# Fitting a minibinder to a plant Mediator subunit

The target is a subunit of the Mediator of RNA polymerase II transcription from Arabidopsis thaliana, possibly a single domain. Its site is mostly helical, mixing hydrophobic side chains with polar and charged ones.

Target sequence: MENENGDDWREEVFQKLRSMRERYLPHVTDVYQRLADKLNHEESLPQQQRSKHFDKFQSMKTNIEQLIQVLSLRKRNIMPILKDCRWDYYEKRIIYFLITLRTGWEDSTAKAASRSVS

Starting minibinder, 92 residues: MSFFFDFDDDDDTVTGDFQREYGEQNRLIARASGKDPETAERELAALITRLKAVRRKVKDNPDPELKSDVPFAILFVVLALARVRRRRRRRR

The predicted pose of the binder on its target:
């Protein structure tokens, strides 16, 4: 009695993406905008005044753009390769990414407040 | 630094292979619109081939996050390649 409509997996992926979009896209968009503004400002500076992390931030901006594109996929545009994805692990990566960026963004001195074991 | 990107893993593991190709992916995708479209297409297609080779190595790896990340990397490059191919066709 197995139905080979070909769309059950696509609907399941779409519903997961829609849930992730509703949950994370506002935060991802906010992070993207702040990062883009920072990079535009640093591009106007002489090379010596740019952060040593400039290249990593550019790479991260590209990652966020790709994440936004994936979260915004319409059902008909969901490709078969996405069946192989563990969306639960991709979601954890998004959460880790947002937490890590916020931590480095808000307070670089908070890193020194972590427990030190003598 | 390590907060945003897993690099500086110098071992020869499948994880290290993927991290290197993932970094190259970001750079190639970001620069594709500024390159000669024929060159961009060639480089992105070659990257897809390398990522598929990583995917074959990864299927024996116990790390479920790595198995999930490689298909996403392939997807991003496939989407970038499609954009480059449309640009080549639409120059008229």

Every structure here is predicted, and every outcome comes from comparing computed interfaces rather than from measurement.

Target residues are marked "target"; all others are the binder's. Initially, binder helix 3 lays F72 against target C85, W87 and Y90, and L75 against target V70 and L82.

## The helices and the N-terminal loop

Q: If the binder carries I29→T and E65→V, does predicted binding get stronger?

A: No, it weakens. In the running best, I29 on helix 1 grazes target T62 and Q66, while E65 on helix 3 rests against target Y89. The variant has no reliable pose, so its contacts cannot explain the loss.

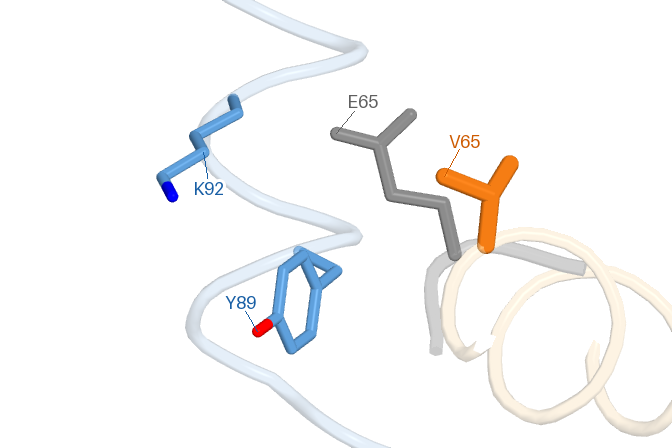
E65→V overlaid on the earlier pose near target Y89 and K92, with the old side chain gray, the new orange and target residues blue. The close-ups each come from a single predicted structure, whose polar contacts are dashed; the text goes by what most predictions agree on, which may be fewer bonds.

Q: What is the predicted effect of F3→T and F7→A on binding?

A: Neutral, so neither is kept. In the N-terminal loop, F3 brushes target T100 and F7 brushes target K56. Their smaller replacements find no lasting partner, and N26 loses its hydrogen bond to target S59. These contacts apparently matter little in this pose.

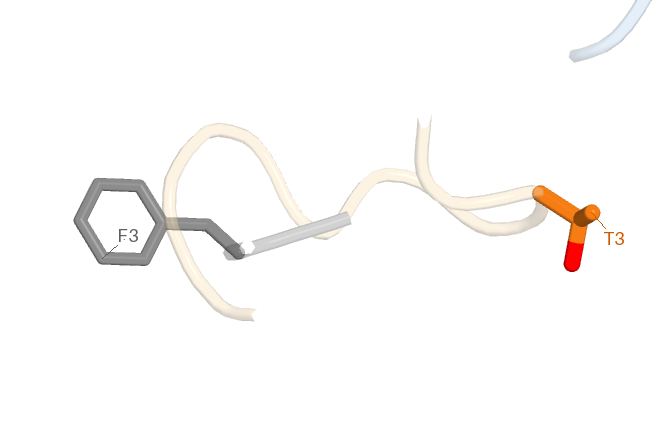
F3→T, with the old binder overlaid on the new pose.

Q: Is the Q25→R, L75→M variant predicted to bind less or more avidly than the running best?

A: Less avidly. Q25 on helix 1 has no stable partner, whereas L75 sits against target V70 and L82. Flexible methionine may fit that patch less well than branched leucine, but the variant's placement is uncertain and either mutation could be responsible.

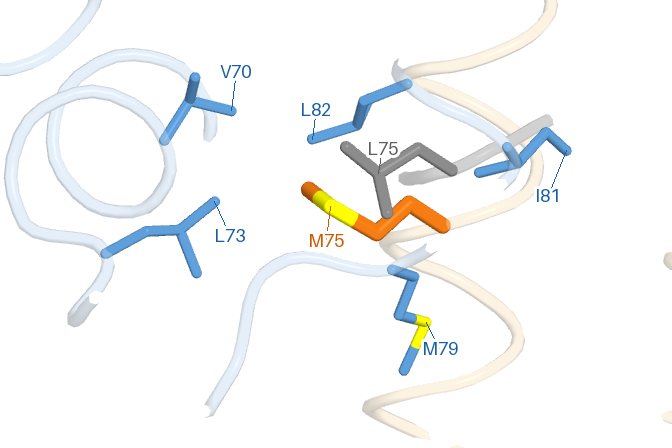
L75→M among target V70, L73, M79, I81 and L82.

Q: Do I29→S and E65→W reduce the binder's modelled hold?

A: Yes, greatly, and no dependable pose emerges. Serine shortens the side chain near target T62 and Q66, while tryptophan replaces a charge with bulk beside target Y89. Crowding is possible, though it would hardly explain the earlier loss with valine.

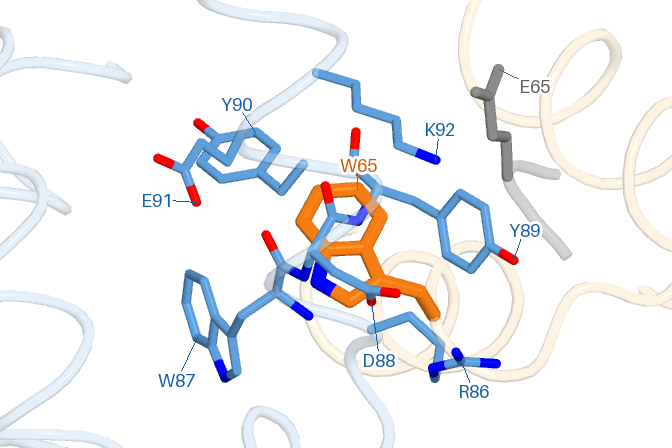
E65→W overlaid on the earlier pose, near target R86, Y89 and K92.

Q: With R55→L and K67→R, is binding expected to strengthen?

A: No, it weakens sharply. R55 on helix 2 skims target I81 and D84, and K67 on helix 3 also lies by target D84. Leucine removes a positive charge near that acid, which may hurt, but there is no trustworthy pose to check.

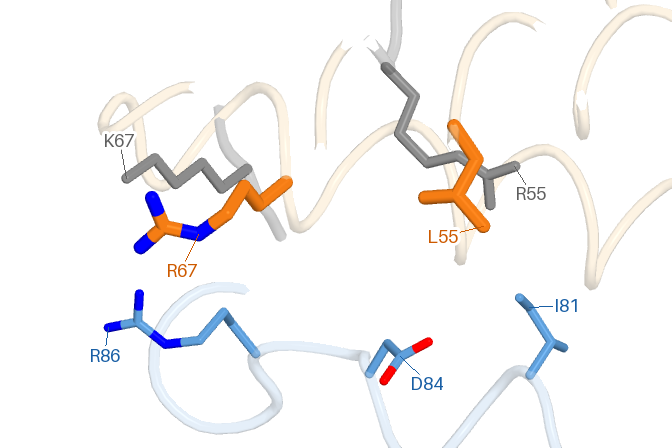
R55→L and K67→R with target I81, D84 and R86.

## Helix 3 and its surroundings

Q: What is the computed effect of I29→L and F72→I on binding?

A: Neutral, and the starting design remains the running best. L29 has no steady partner, and I72 keeps target Y90 but gives up target C85 and W87. As the pose shifts, F3 and E65 meet target R93 and R55 meets target I81, perhaps offsetting the lost packing.

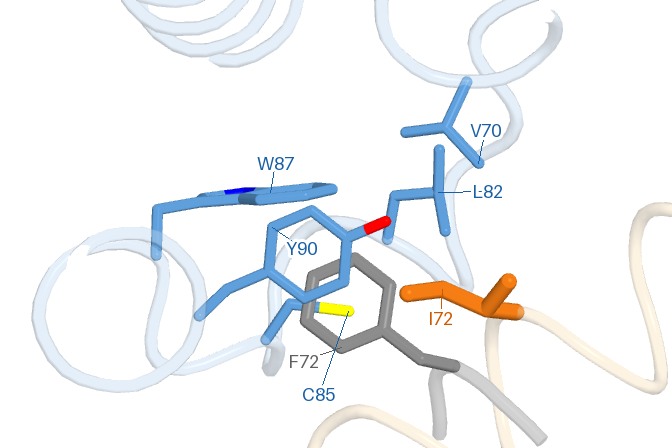
F72→I beside target C85, W87 and Y90.

Q: Does the P71→A, R83→N variant bind less or more avidly in the prediction?

A: Far more avidly, and it becomes the running best. A71 retains proline's packing against target I81 and D84, and probably suits helix 3 better because it restores a backbone hydrogen-bond donor. Further along, N83 hydrogen-bonds to target Q69, which arginine only grazes.

The pose shifts, bringing R55 against target I81 and S68 against target C85, while D69 loses its salt bridge to target R93. Neither mutation can be credited separately.

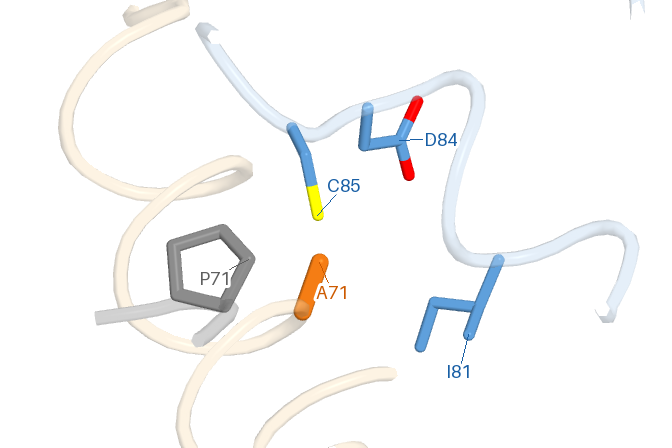
P71→A beside target I81, D84 and C85.

Q: Do D6→V and R55→Y loosen the predicted hold?

A: No, it becomes firmer, and both join the running best. Y55 keeps the contact with target I81 and adds packing and a hydrogen bond to target D84; a ring tipped with a hydroxyl plausibly suits this mixed surface. In the loop, V6 brushes target W105, where D6 has no steady contact.

The pose also shifts, so that F3 engages target R34 and R102 and F7 meets target L35. The gain could come from either region.

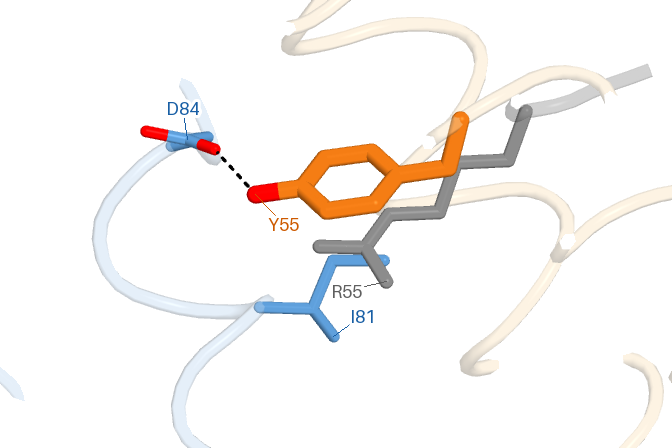
R55→Y with target I81 and D84.

Q: If the binder carries N26→D and S68→T, does modelled binding get stronger?

A: No, it gets much weaker. N26 on helix 1 hydrogen-bonds to target N63 and Q66; aspartate, lacking the amide donor, only skims them. On helix 3, T68 preserves the bond to the target R86 backbone but trades packing there for target Y89. The pose shifts and loop contacts with target V31, R34 and R102 are lost, which may add to the cost.

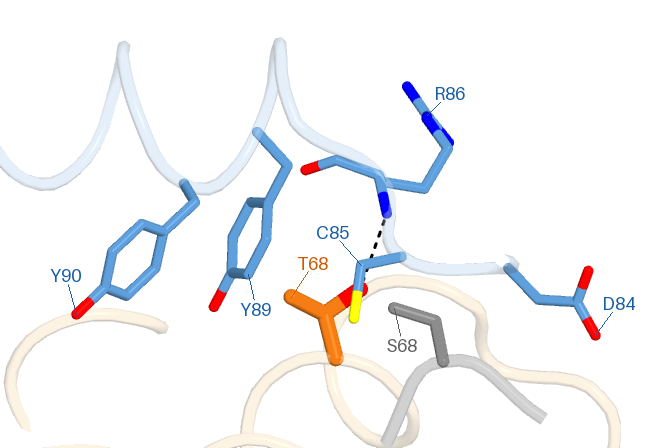
S68→T near target C85, R86, Y89 and Y90.

Q: How do F72→L and L75→F affect predicted binding?

A: Negatively. L72 holds target C85 and Y90 but loses target R86 and W87. F75 leaves target V70 and lies against target L73, M79, I81 and L82. The pose is different, suggesting that these hydrophobic shapes are not interchangeable.

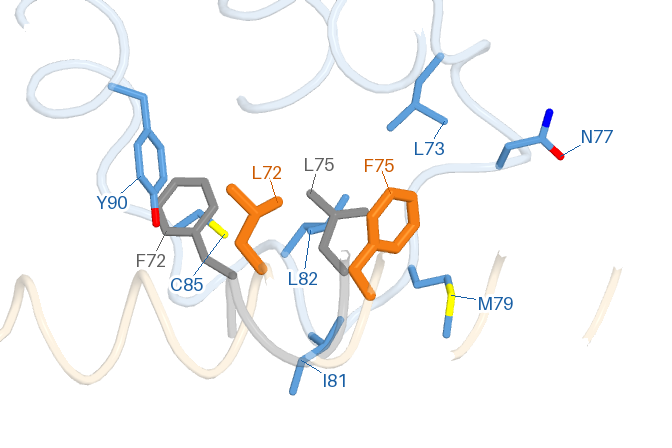
L75→F and F72→L with target L73, M79, I81, L82, C85 and Y90.

## The loops and the helical face

Q: Is the F5→W, D69→A variant expected to bind less or more avidly?

A: Far less avidly. Loop residue F5 nestles against target V31, R34 and L101, whereas W5 finds no lasting contact in a changed pose. On helix 3, D69 has no stable partner and A69 merely brushes target Y90. A poor fit for the larger ring seems the likelier cause, though it is not isolated.

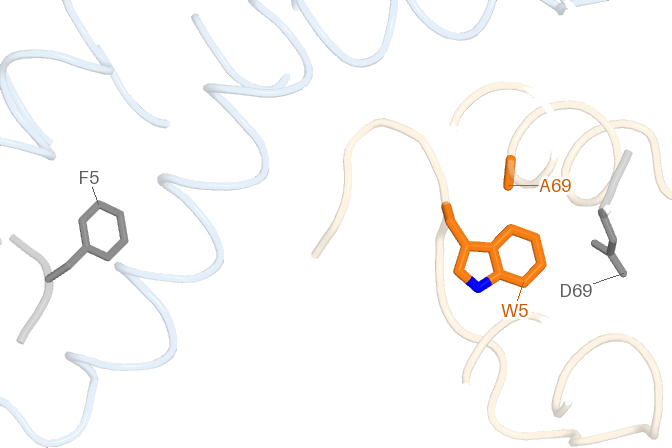
F5→W and D69→A, with the old binder overlaid on the new pose.

Q: Do E65→D and L75→Q reduce the computed hold?

A: Yes, severely, and the pose changes. D65 turns a glancing contact with target R86 into a salt bridge and meets target Y89. Q75 leaves target V70 and hydrogen-bonds to the target M79 backbone. The new bonds may not repay the cost of placing a polar amide among hydrophobic side chains.

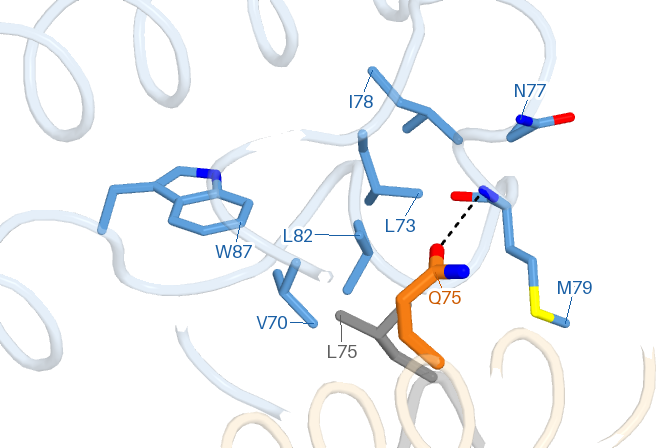
L75→Q among target V70, L73, M79 and L82.

Q: With N61→G and S68→T, is binding predicted to strengthen?

A: No, it weakens greatly, with a different pose. Loop position 61 has no steady partner either way. T68 again swaps packing from target R86 to target Y89. Its extra methyl group may be awkward here, although glycine could also loosen the loop.

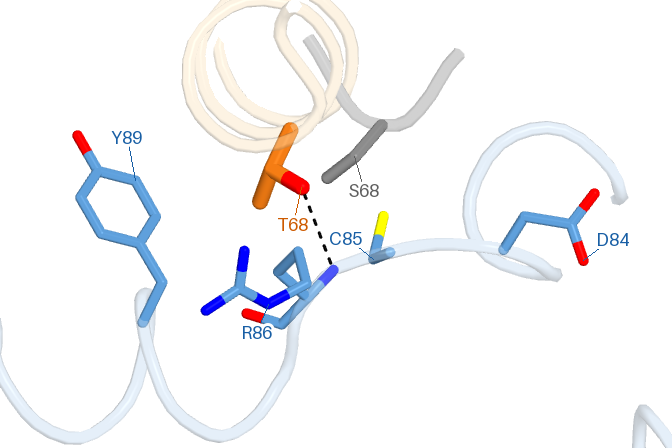
S68→T beside target D84, C85, R86 and Y89.

Q: What is the modelled effect of F7→L and K67→N on binding?

A: Strongly negative. F7 now lies against target L35, K38 and F57, and K67 lightly touches target D84. Losing either the ring or the positive charge could matter, but the variant cannot be placed reliably.

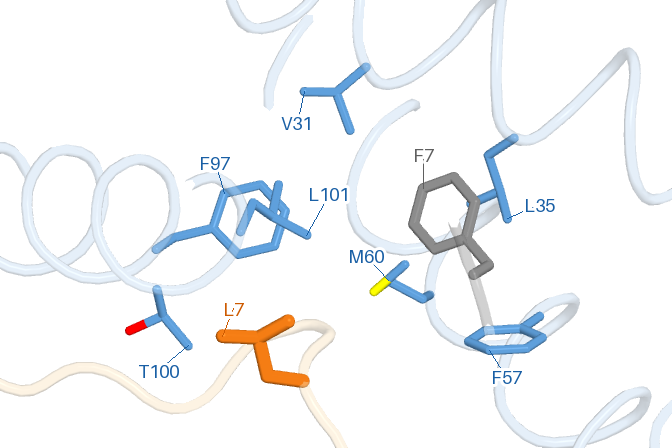
F7→L overlaid on the earlier pose, near target V31, L35, F57 and M60.

Q: Is the S2→G, L75→Q variant computed to bind less or more avidly?

A: Far less avidly. Neither residue at loop position 2 holds onto the target. Q75 again abandons target V70 and bonds to the target M79 backbone in an altered pose. The repetition strengthens the inference that glutamine suits this patch poorly.

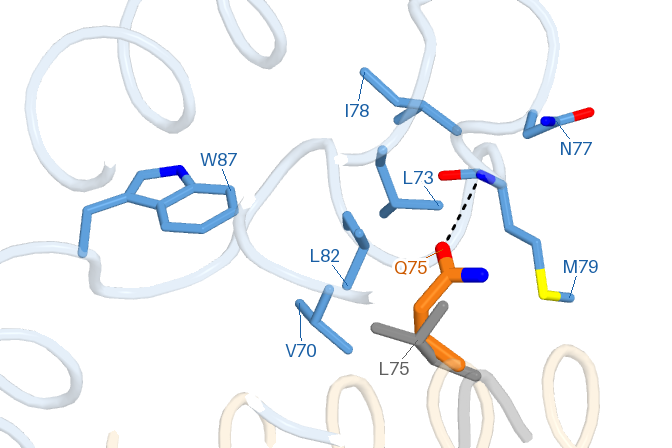
L75→Q with target V70, L73, M79 and L82.

Q: Do D10→Y and K67→N loosen the expected hold?

A: Yes, by a wide margin. Loop residue D10 only grazes target H53, as K67 does target D84, and the variant yields no credible pose. Such light contacts do not explain the loss, though K67→N now features in two large declines.

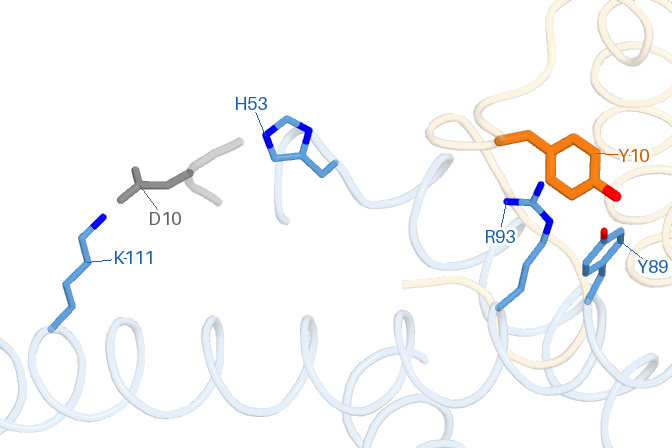
D10→Y overlaid on the earlier pose, with target H53, Y89, R93 and K111.

## The whole interface

The overall best carries D6→V, R55→Y, P71→A and R83→N. It is predicted to bind far better than the start, with a confidently modelled interface.

Final sequence: MSFFFVFDDDDDTVTGDFQREYGEQNRLIARASGKDPETAERELAALITRLKAVYRKVKDNPDPELKSDVAFAILFVVLALANVRRRRRRRR

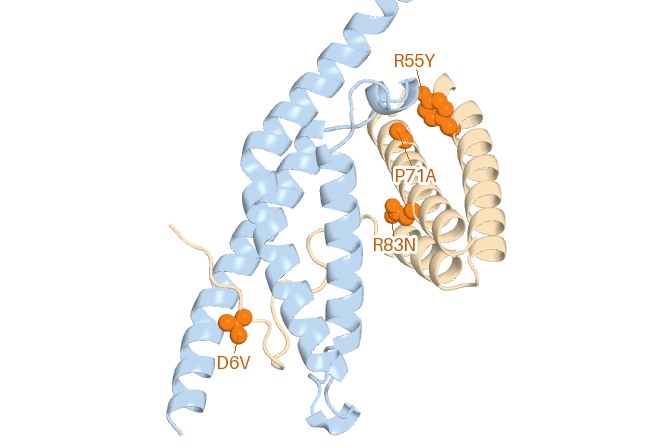
The final complex, with the target pale blue, the binder pale orange and side chains that differ from the start as orange spheres.

The predictions favor a hydrophobic face on helix 3: small A71 against target I81, F72 against target W87 and Y90, and L75, F76 and L79 around target V70. Loop phenylalanines extend the interface, with F5 by target V31, F7 by target L35 and F18 by target I94 and F97. Uncharged hydrogen-bonding side chains complete it: N26 to target N63 and Q66, Y55 to target D84, S68 to the target R86 backbone and N83 to target Q69.

Because mutations come in pairs, individual preferences remain inferences. The predictions most consistently favor keeping L75, E65, K67 and S68, and they also argue against tryptophan at binder position 5 or an acid at binder position 26.